# Side-chain replacements in a minibinder against a RusA endodeoxyribonuclease

The target is a RusA family crossover junction endodeoxyribonuclease from Leptospira interrogans.

Target sequence: MTVELKTKIKPVSVNRRYGLSKNKKKLILSNDYRSVKEGLQYDFRSQCLYGPVILNECSVEIHTPYERLDIDAIAKILLDAMNGIVYKDDRQVYRLVMERKIRDDIRIVVTEREIGDGFLR

Starting minibinder, 80 residues: GPDSYIIDDEDVDEEELASLIEFALDMALDAIESRPNGEKVRKEFTFIGKNITLTIDVEATKDEDGDITMIITITKTPNQ

This is the structural model for those sequences.
């Protein structure tokens, strides 16, 4: 099972502000995070109407047009926003590919693991 | 070899996994950022919980144009 999503919503991260390289508890302002996540959820639900369709472990591939500074910060919110829409729980994700691409939007491809692939790795 | 690990009384729950993924990406990005184009870096993080050990393997590659690709593999292993 493969699901493809696209979004023009740019995730905003507040944990990459000055000094956050310490990697301690990163605080995302709850209103900003919640507002962006809700927008992403609305956008993703319009592209995946029939509830979670990925039932098993899955691989997620994310192509982002945004610069390197945002690549690690956007993974969390994108995975969170697919909960209950594409898959039930992001703990189903066994592989994640983050790659910068020249494009106008974020592209996400979720591929359900085939029976047998898990034993090959 | 492992770059870091945590021994904890509790297994990693669903709310923590995305945060650990973010941490692993951040560490790999910091490591590859100053590398010459064409290089790669691999980081491995092991989180030992009560019943489950979680391994997060990150491979960061910087291509000839300086673009970074990161691949994370997540493995869950029951403890003995």
């Amino acid at each position: 099972m493969t699901v493809e999503l696209k979004t023009k919503i740019k995730p905003v991260s507040v944990n990459r502000r000055y000094g956050l390289s310490k990697n301690k508890k990163k605080l995302i302002l709850s209103n900003d995070y919640r507002s962006v996540k809700e927008g992403l959820q609305y956008d993703f639900r319009s592209q995946c109407l029939y509830g979670p369709v990925i039932l098993n472990e899955c691989s997620v591939e994310i192509h982002t047009p945004y610069e390197r500074l945002d690549i690690d910060a956007i993974a969390k919110i994108l995975l969170d926003a697919m909960n209950g829409i594409v898959y039930k729980d992001d703990r189903q994700v066994y592989r994640l590919v983050m790659e910068r691409k020249i494009r106008d939007d974020i592209r996400i491809v979720v591929t359900e693991r085939e029976i047998g692939d898990g034993f090959l790795r | 070899g492992p770059d870091s690990y945590i021994i904890d009384d509790e297994d990693v729950d669903e709310e923590e996994l995305a945060s650990l993924i973010e941490f692993a990406l951040d560490m790999a990005l910091d490591a590859i950022e100053s590398r010459p184009n064409g290089e790669k870096v691999r980081k491995e993080f092991t989180f030992i919980g009560k019943n489950i050990t979680l391994t997060i393997d990150v491979e960061a590659t910087k291509d000839e144009d300086g673009d970074i690709t990161m691949i994370i593999t997540i493995t869950k292993t029951p403890n003995q």

The site has two parts. Binder strand 4 pairs with a target strand through backbone hydrogen bonds to target Tyr94, Leu96 and Met98. Binder helix 1 lies against the target helix carrying Asp72 and Leu79. Below, target residues are always labelled as such, and all others belong to the binder.

All structures and outcomes here are computed, not measured.

## Methionine 27 to isoleucine, isoleucine 74 to histidine

Met27 has no steady target contact, while Ile74 packs against target Tyr94 and pairs with its backbone. The candidate is computed to be unfavorable, and no reliable pose emerges. Polar histidine may suit the strand contact poorly, though neither replacement is tested alone.

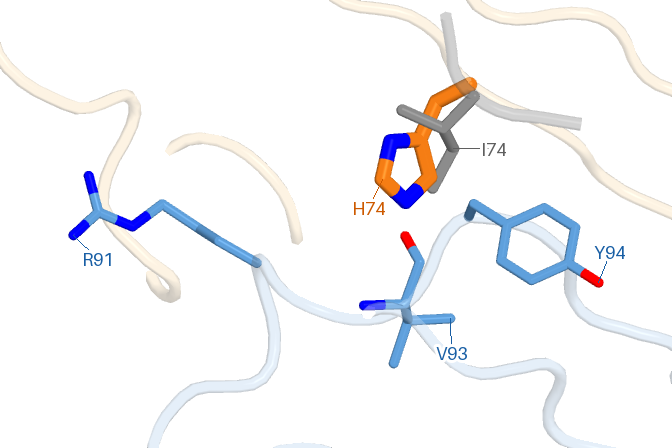
Isoleucine 74 to histidine, laid onto the earlier pose near target Arg91, Val93 and Tyr94, with the old side chain gray, the new one orange and target residues blue. Only one of the repeated predictions is pictured each time, with dashes for its possible hydrogen bonds; the description keeps to bonds found in a majority of the models.

## Leucine 29 to glutamine

Leu29, on helix 1, rests against target Asp72. Its replacement is predicted to be harmful. The binder can no longer be placed with confidence, perhaps because a flexible amide packs less well here than leucine.

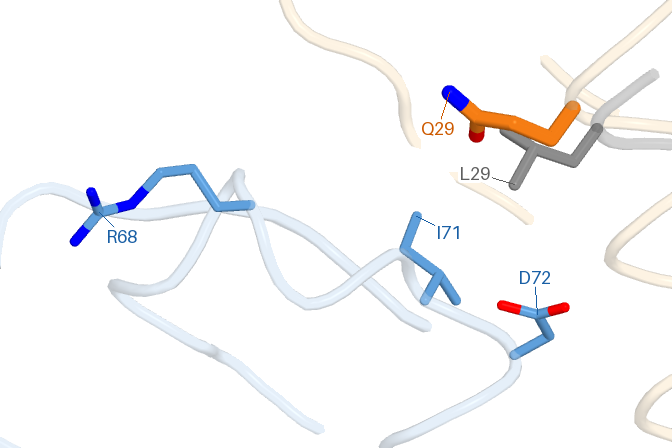
Leucine 29 to glutamine, with target Arg68, Ile71 and Asp72.

## Methionine 70 to phenylalanine

Met70, on strand 4, touches target Ile71 and pairs with the backbone of target Met98. The replacement is predicted to stabilize the complex greatly, giving a new best design so far.

Phe70 keeps both contacts and also packs against target Met98. Its rigid ring probably fills the hydrophobic space between the target's helix and strand more fully. Elsewhere, Glu16 gains a salt bridge to target Lys76, while Glu14 loses one to target Arg91.

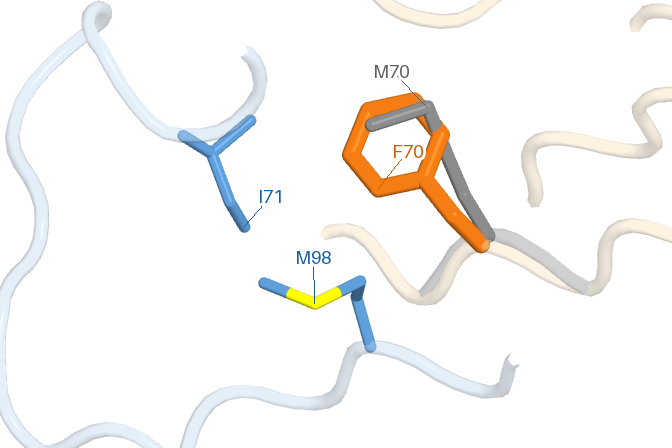
Methionine 70 to phenylalanine, with target Ile71 and Met98.

## Isoleucine 21 to phenylalanine, glutamate 22 to aspartate, leucine 25 to proline

Along helix 1, Ile21 grazes target Leu79 and Leu96, Glu22 meets target Asp72 and Lys76, and Leu25 touches target Asp72. The combination is computed to be strongly unfavorable and yields no dependable pose. Proline, which lacks the amide hydrogen a helix needs, is the likeliest cause.

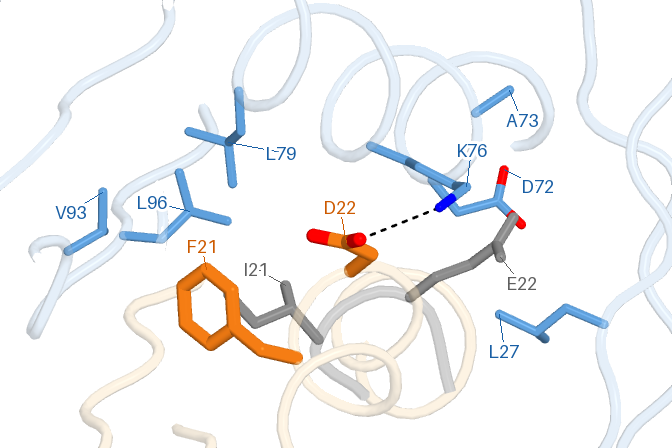
Glutamate 22 to aspartate and isoleucine 21 to phenylalanine, with target Asp72, Lys76, Leu79 and Leu96.

## Glutamate 14 to glutamine, glutamate 22 to tyrosine, leucine 29 to tyrosine

Loop residue Glu14 brushes target Arg91, Glu22 sits against the like-charged target Asp72, and Leu29 now touches target Leu69. These replacements are predicted to be helpful, and all are carried forward.

Tyr22 packs among target Val14, Arg16, Leu27, Asp72 and Lys76, hydrogen bonding to the arginine. Tyr29 meets target Arg68 and Ile71, and Gln14 stays peripheral. Added packing and reduced charge repulsion may both contribute.

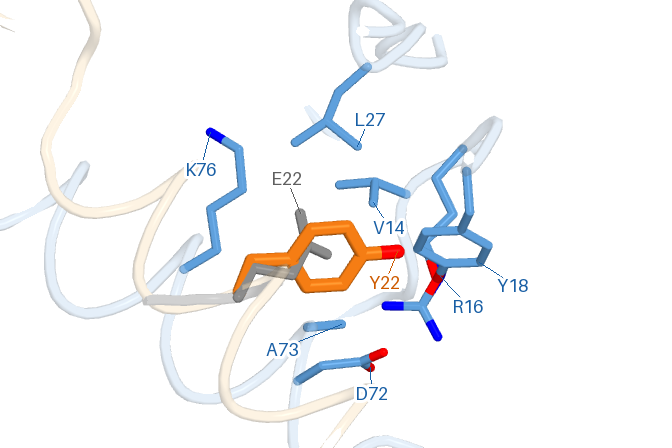
Glutamate 22 to tyrosine, with target Val14, Arg16, Leu27, Asp72 and Lys76.

## Serine 19 to glutamate, tyrosine 29 to leucine

Ser19, on helix 1, lightly touches target Leu27 and Lys76, and Tyr29 lies against target Arg68 and Ile71. The pair is predicted to be harmless but brings no gain and is not kept. Both new side chains make only glancing contacts, suggesting that the ring at 29 is dispensable.

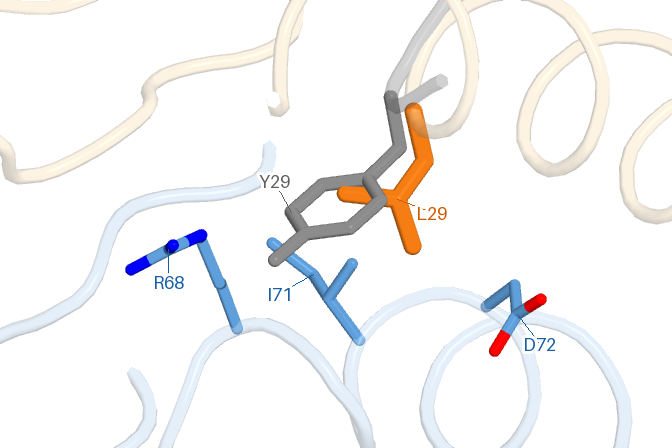
Tyrosine 29 to leucine, with target Arg68, Ile71 and Asp72.

## Alanine 18 to valine, tyrosine 22 to alanine, leucine 25 to phenylalanine

Ala18, on helix 1, sits against target Lys76 and Leu79 and makes a backbone hydrogen bond to target Asp90. Tyr22 covers the patch around target Arg16, and Leu25 touches target Asp72. Together the replacements are predicted to destabilize the complex severely.

The pose shifts. Val18 retains only target Lys76, Ala22 makes little contact, and Phe25 meets target Ile71. Extra bulk at 18 or 25 may displace the helix.

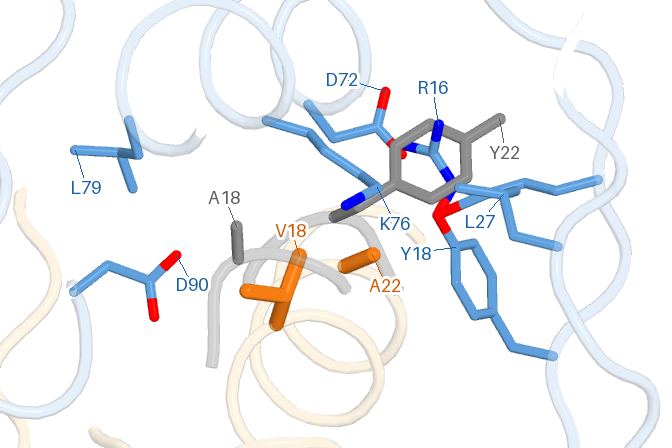
Tyrosine 22 to alanine and alanine 18 to valine, with target Arg16, Asp72, Lys76, Leu79 and Asp90.

## Isoleucine 7 to lysine, aspartate 26 to glutamate, tyrosine 29 to alanine

Ile7, on strand 1, grazes target Leu20. On helix 1, Asp26 forms a salt bridge with target Arg16, and Tyr29 contacts target Arg68 and Ile71. The candidate is computed to be about neutral and is set aside. It adopts a different pose where none of the new residues steadily touches the target, so the contacts do not explain the result.

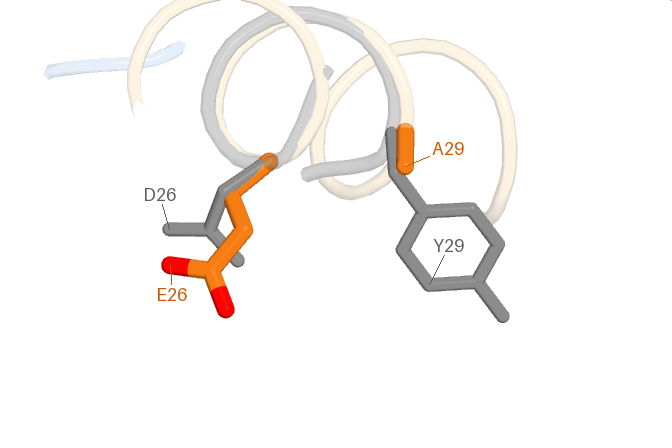
Aspartate 26 to glutamate and tyrosine 29 to alanine, with the old binder laid onto the new pose and no target residue nearby.

## Aspartate 9 to asparagine, glutamate 15 to tyrosine

Asp9, on strand 1, has no lasting target contact, while loop residue Glu15 makes a backbone hydrogen bond to target Arg91. This pair is predicted to be harmful. The binder sits differently, with neither new residue engaged, possibly because tyrosine alters the loop's shape.

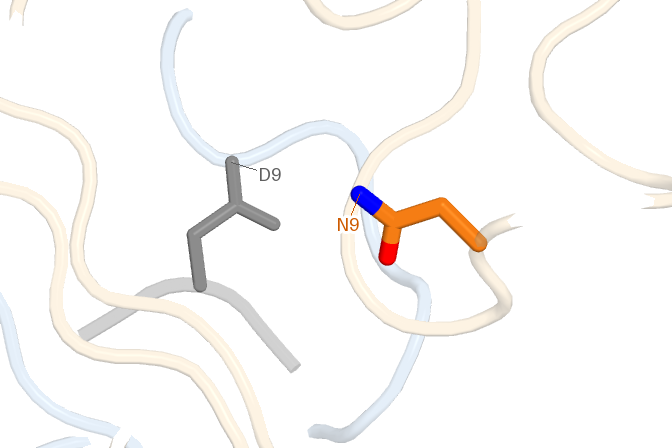
Aspartate 9 to asparagine, with the old binder laid onto the new pose and no target residue in range.

## Isoleucine 71 to tyrosine

The binder's Ile71, on strand 4, packs against target Val97. Tyrosine here is computed to be unfavorable. The pose changes and Tyr71 finds no steady partner. A compact, beta-branched side chain probably fits the paired strands better.

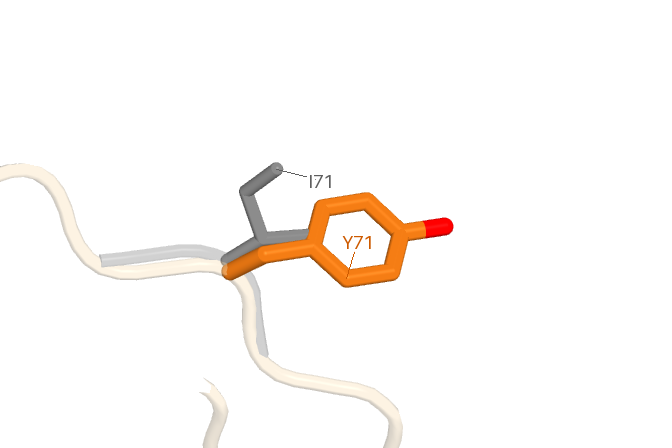
Isoleucine 71 to tyrosine, with the old binder laid onto the new pose and no target residue nearby.

## Glutamate 15 to aspartate, isoleucine 74 to alanine

Glu15 has its backbone bond to target Arg91, and Ile74 packs against target Val93 and Tyr94. The replacements are predicted to be very harmful. Both positions disengage in a different pose. Alanine likely offers too little hydrophobic surface at 74, although the loop change may share the blame.

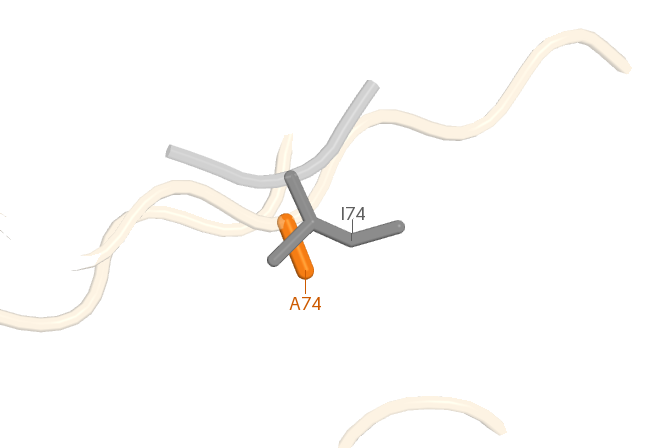
Isoleucine 74 to alanine, with the old binder laid onto the new pose and no target residue close enough to draw.

## Glutamate 16 to tyrosine, aspartate 26 to valine

Loop residue Glu16 forms a salt bridge with target Lys76, as Asp26 does with target Arg16. This candidate is predicted to destabilize the complex greatly, and its pose is uncertain. Removing both salt bridges at once is a plausible reason.

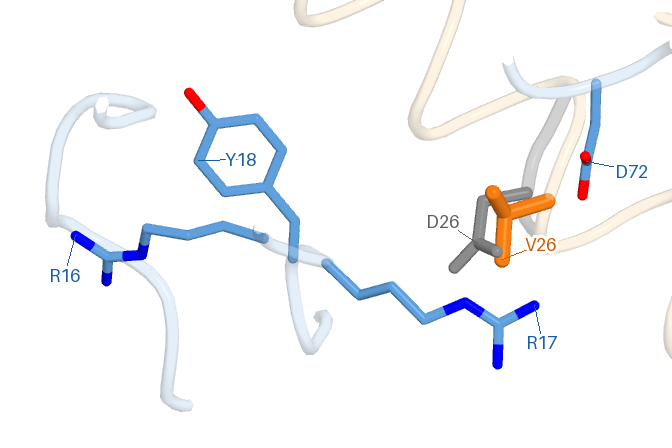
Aspartate 26 to valine, with target Arg16, Arg17, Tyr18 and Asp72.

## Tyrosine 22 to alanine, tyrosine 29 to leucine

Tyr22 hydrogen bonds to target Arg16 amid broad packing, and Tyr29 touches target Arg68 and Ile71. The pair is computed to be favorable, and this becomes the best design so far.

Ala22 rests on target Asp72, and Leu29 on target Arg68 and Leu69. Asp26 loses its salt bridge, but Leu20 and Phe23 reach target Lys25, and Leu25 reaches target Ile71. Smaller side chains may let the helix settle differently. Alanine 22 also appeared with Val18 and Phe25, so those companions probably account for that earlier loss.

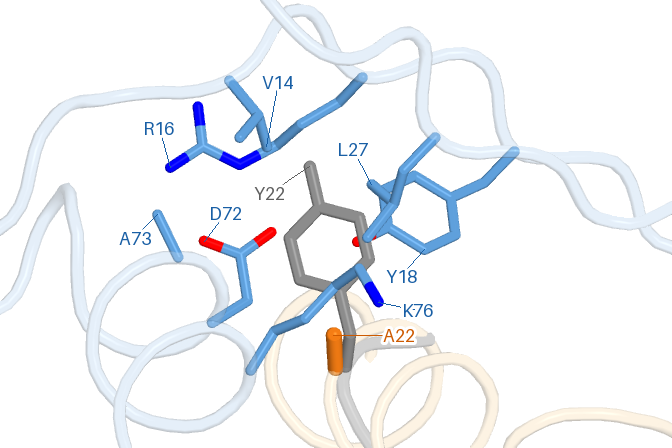
Tyrosine 22 to alanine, with target Val14, Arg16, Leu27, Asp72 and Lys76.

## Alanine 18 to tyrosine

Ala18 still lies against target Lys76 and Leu79, with its backbone bond to target Asp90. The replacement is computed to be highly unfavorable. No trustworthy pose remains, probably because the ring cannot fit where the helices meet.

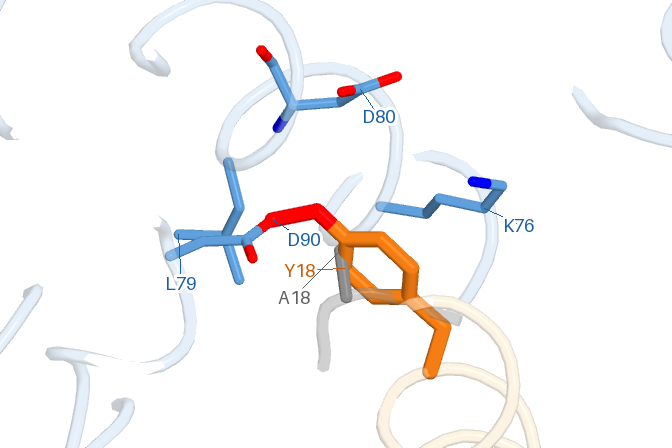
Alanine 18 to tyrosine, with target Lys76, Leu79, Asp80 and Asp90.

## Isoleucine 68 to aspartate

Ile68, on strand 4, leans on target Arg68. Aspartate is predicted to be very harmful. The binder takes another pose, leaving Asp68 without steady contact. Although opposite charges could pair, nonpolar packing against the arginine seems to matter more.

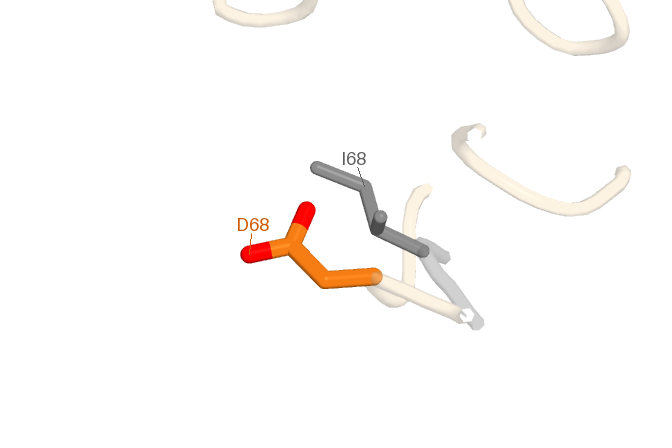
Isoleucine 68 to aspartate, with the old binder laid onto the new pose and no target residue nearby.

## Glutamine 14 to aspartate

Gln14 only skims target Arg91. The replacement is predicted to be harmless, without benefit, and is not kept. Asp14 is equally marginal, suggesting that charge here matters little.

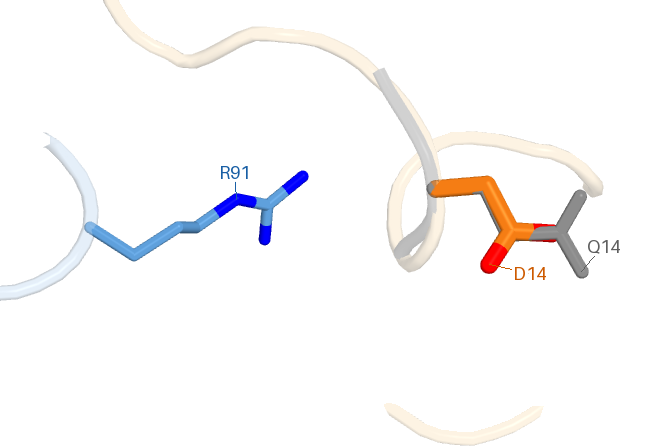
Glutamine 14 to aspartate, with target Arg91.

## The final design and what the target wants

The overall best design: GPDSYIIDDEDVDQEELASLIAFALDMALDAIESRPNGEKVRKEFTFIGKNITLTIDVEATKDEDGDITFIITITKTPNQ

It differs from the start by glutamate 14 to glutamine, glutamate 22 to alanine and methionine 70 to phenylalanine. It is computed to be far more favorable, with a confidently predicted interface.

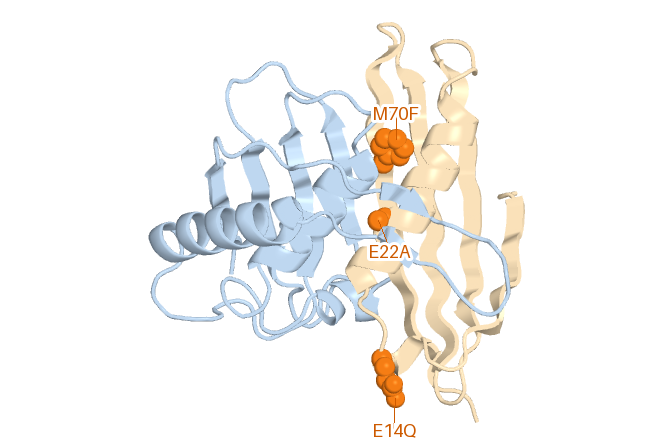
The final complex, with the target pale blue, the binder pale orange and side chains that differ from the start as orange spheres.

The predictions favor a hydrophobic strand 4 paired with the target's strand. Phenylalanine at 70, against target Ile71 and Met98, is the clearest single gain. Isoleucine is preferred over aspartate at 68 and tyrosine at 71, and probably over histidine or alanine at 74.

On helix 1, they favor alanine at 18, and alanine at 22 together with leucine at 25 and 29. Tyrosine at 18 and glutamine at 29 are disfavored. Combined replacements suggest, less firmly, avoiding proline in the helix, an acid at 22 beside target Asp72, and the joint loss of Glu16 and Asp26. Position 14, at the rim, accepts either an amide or an acid.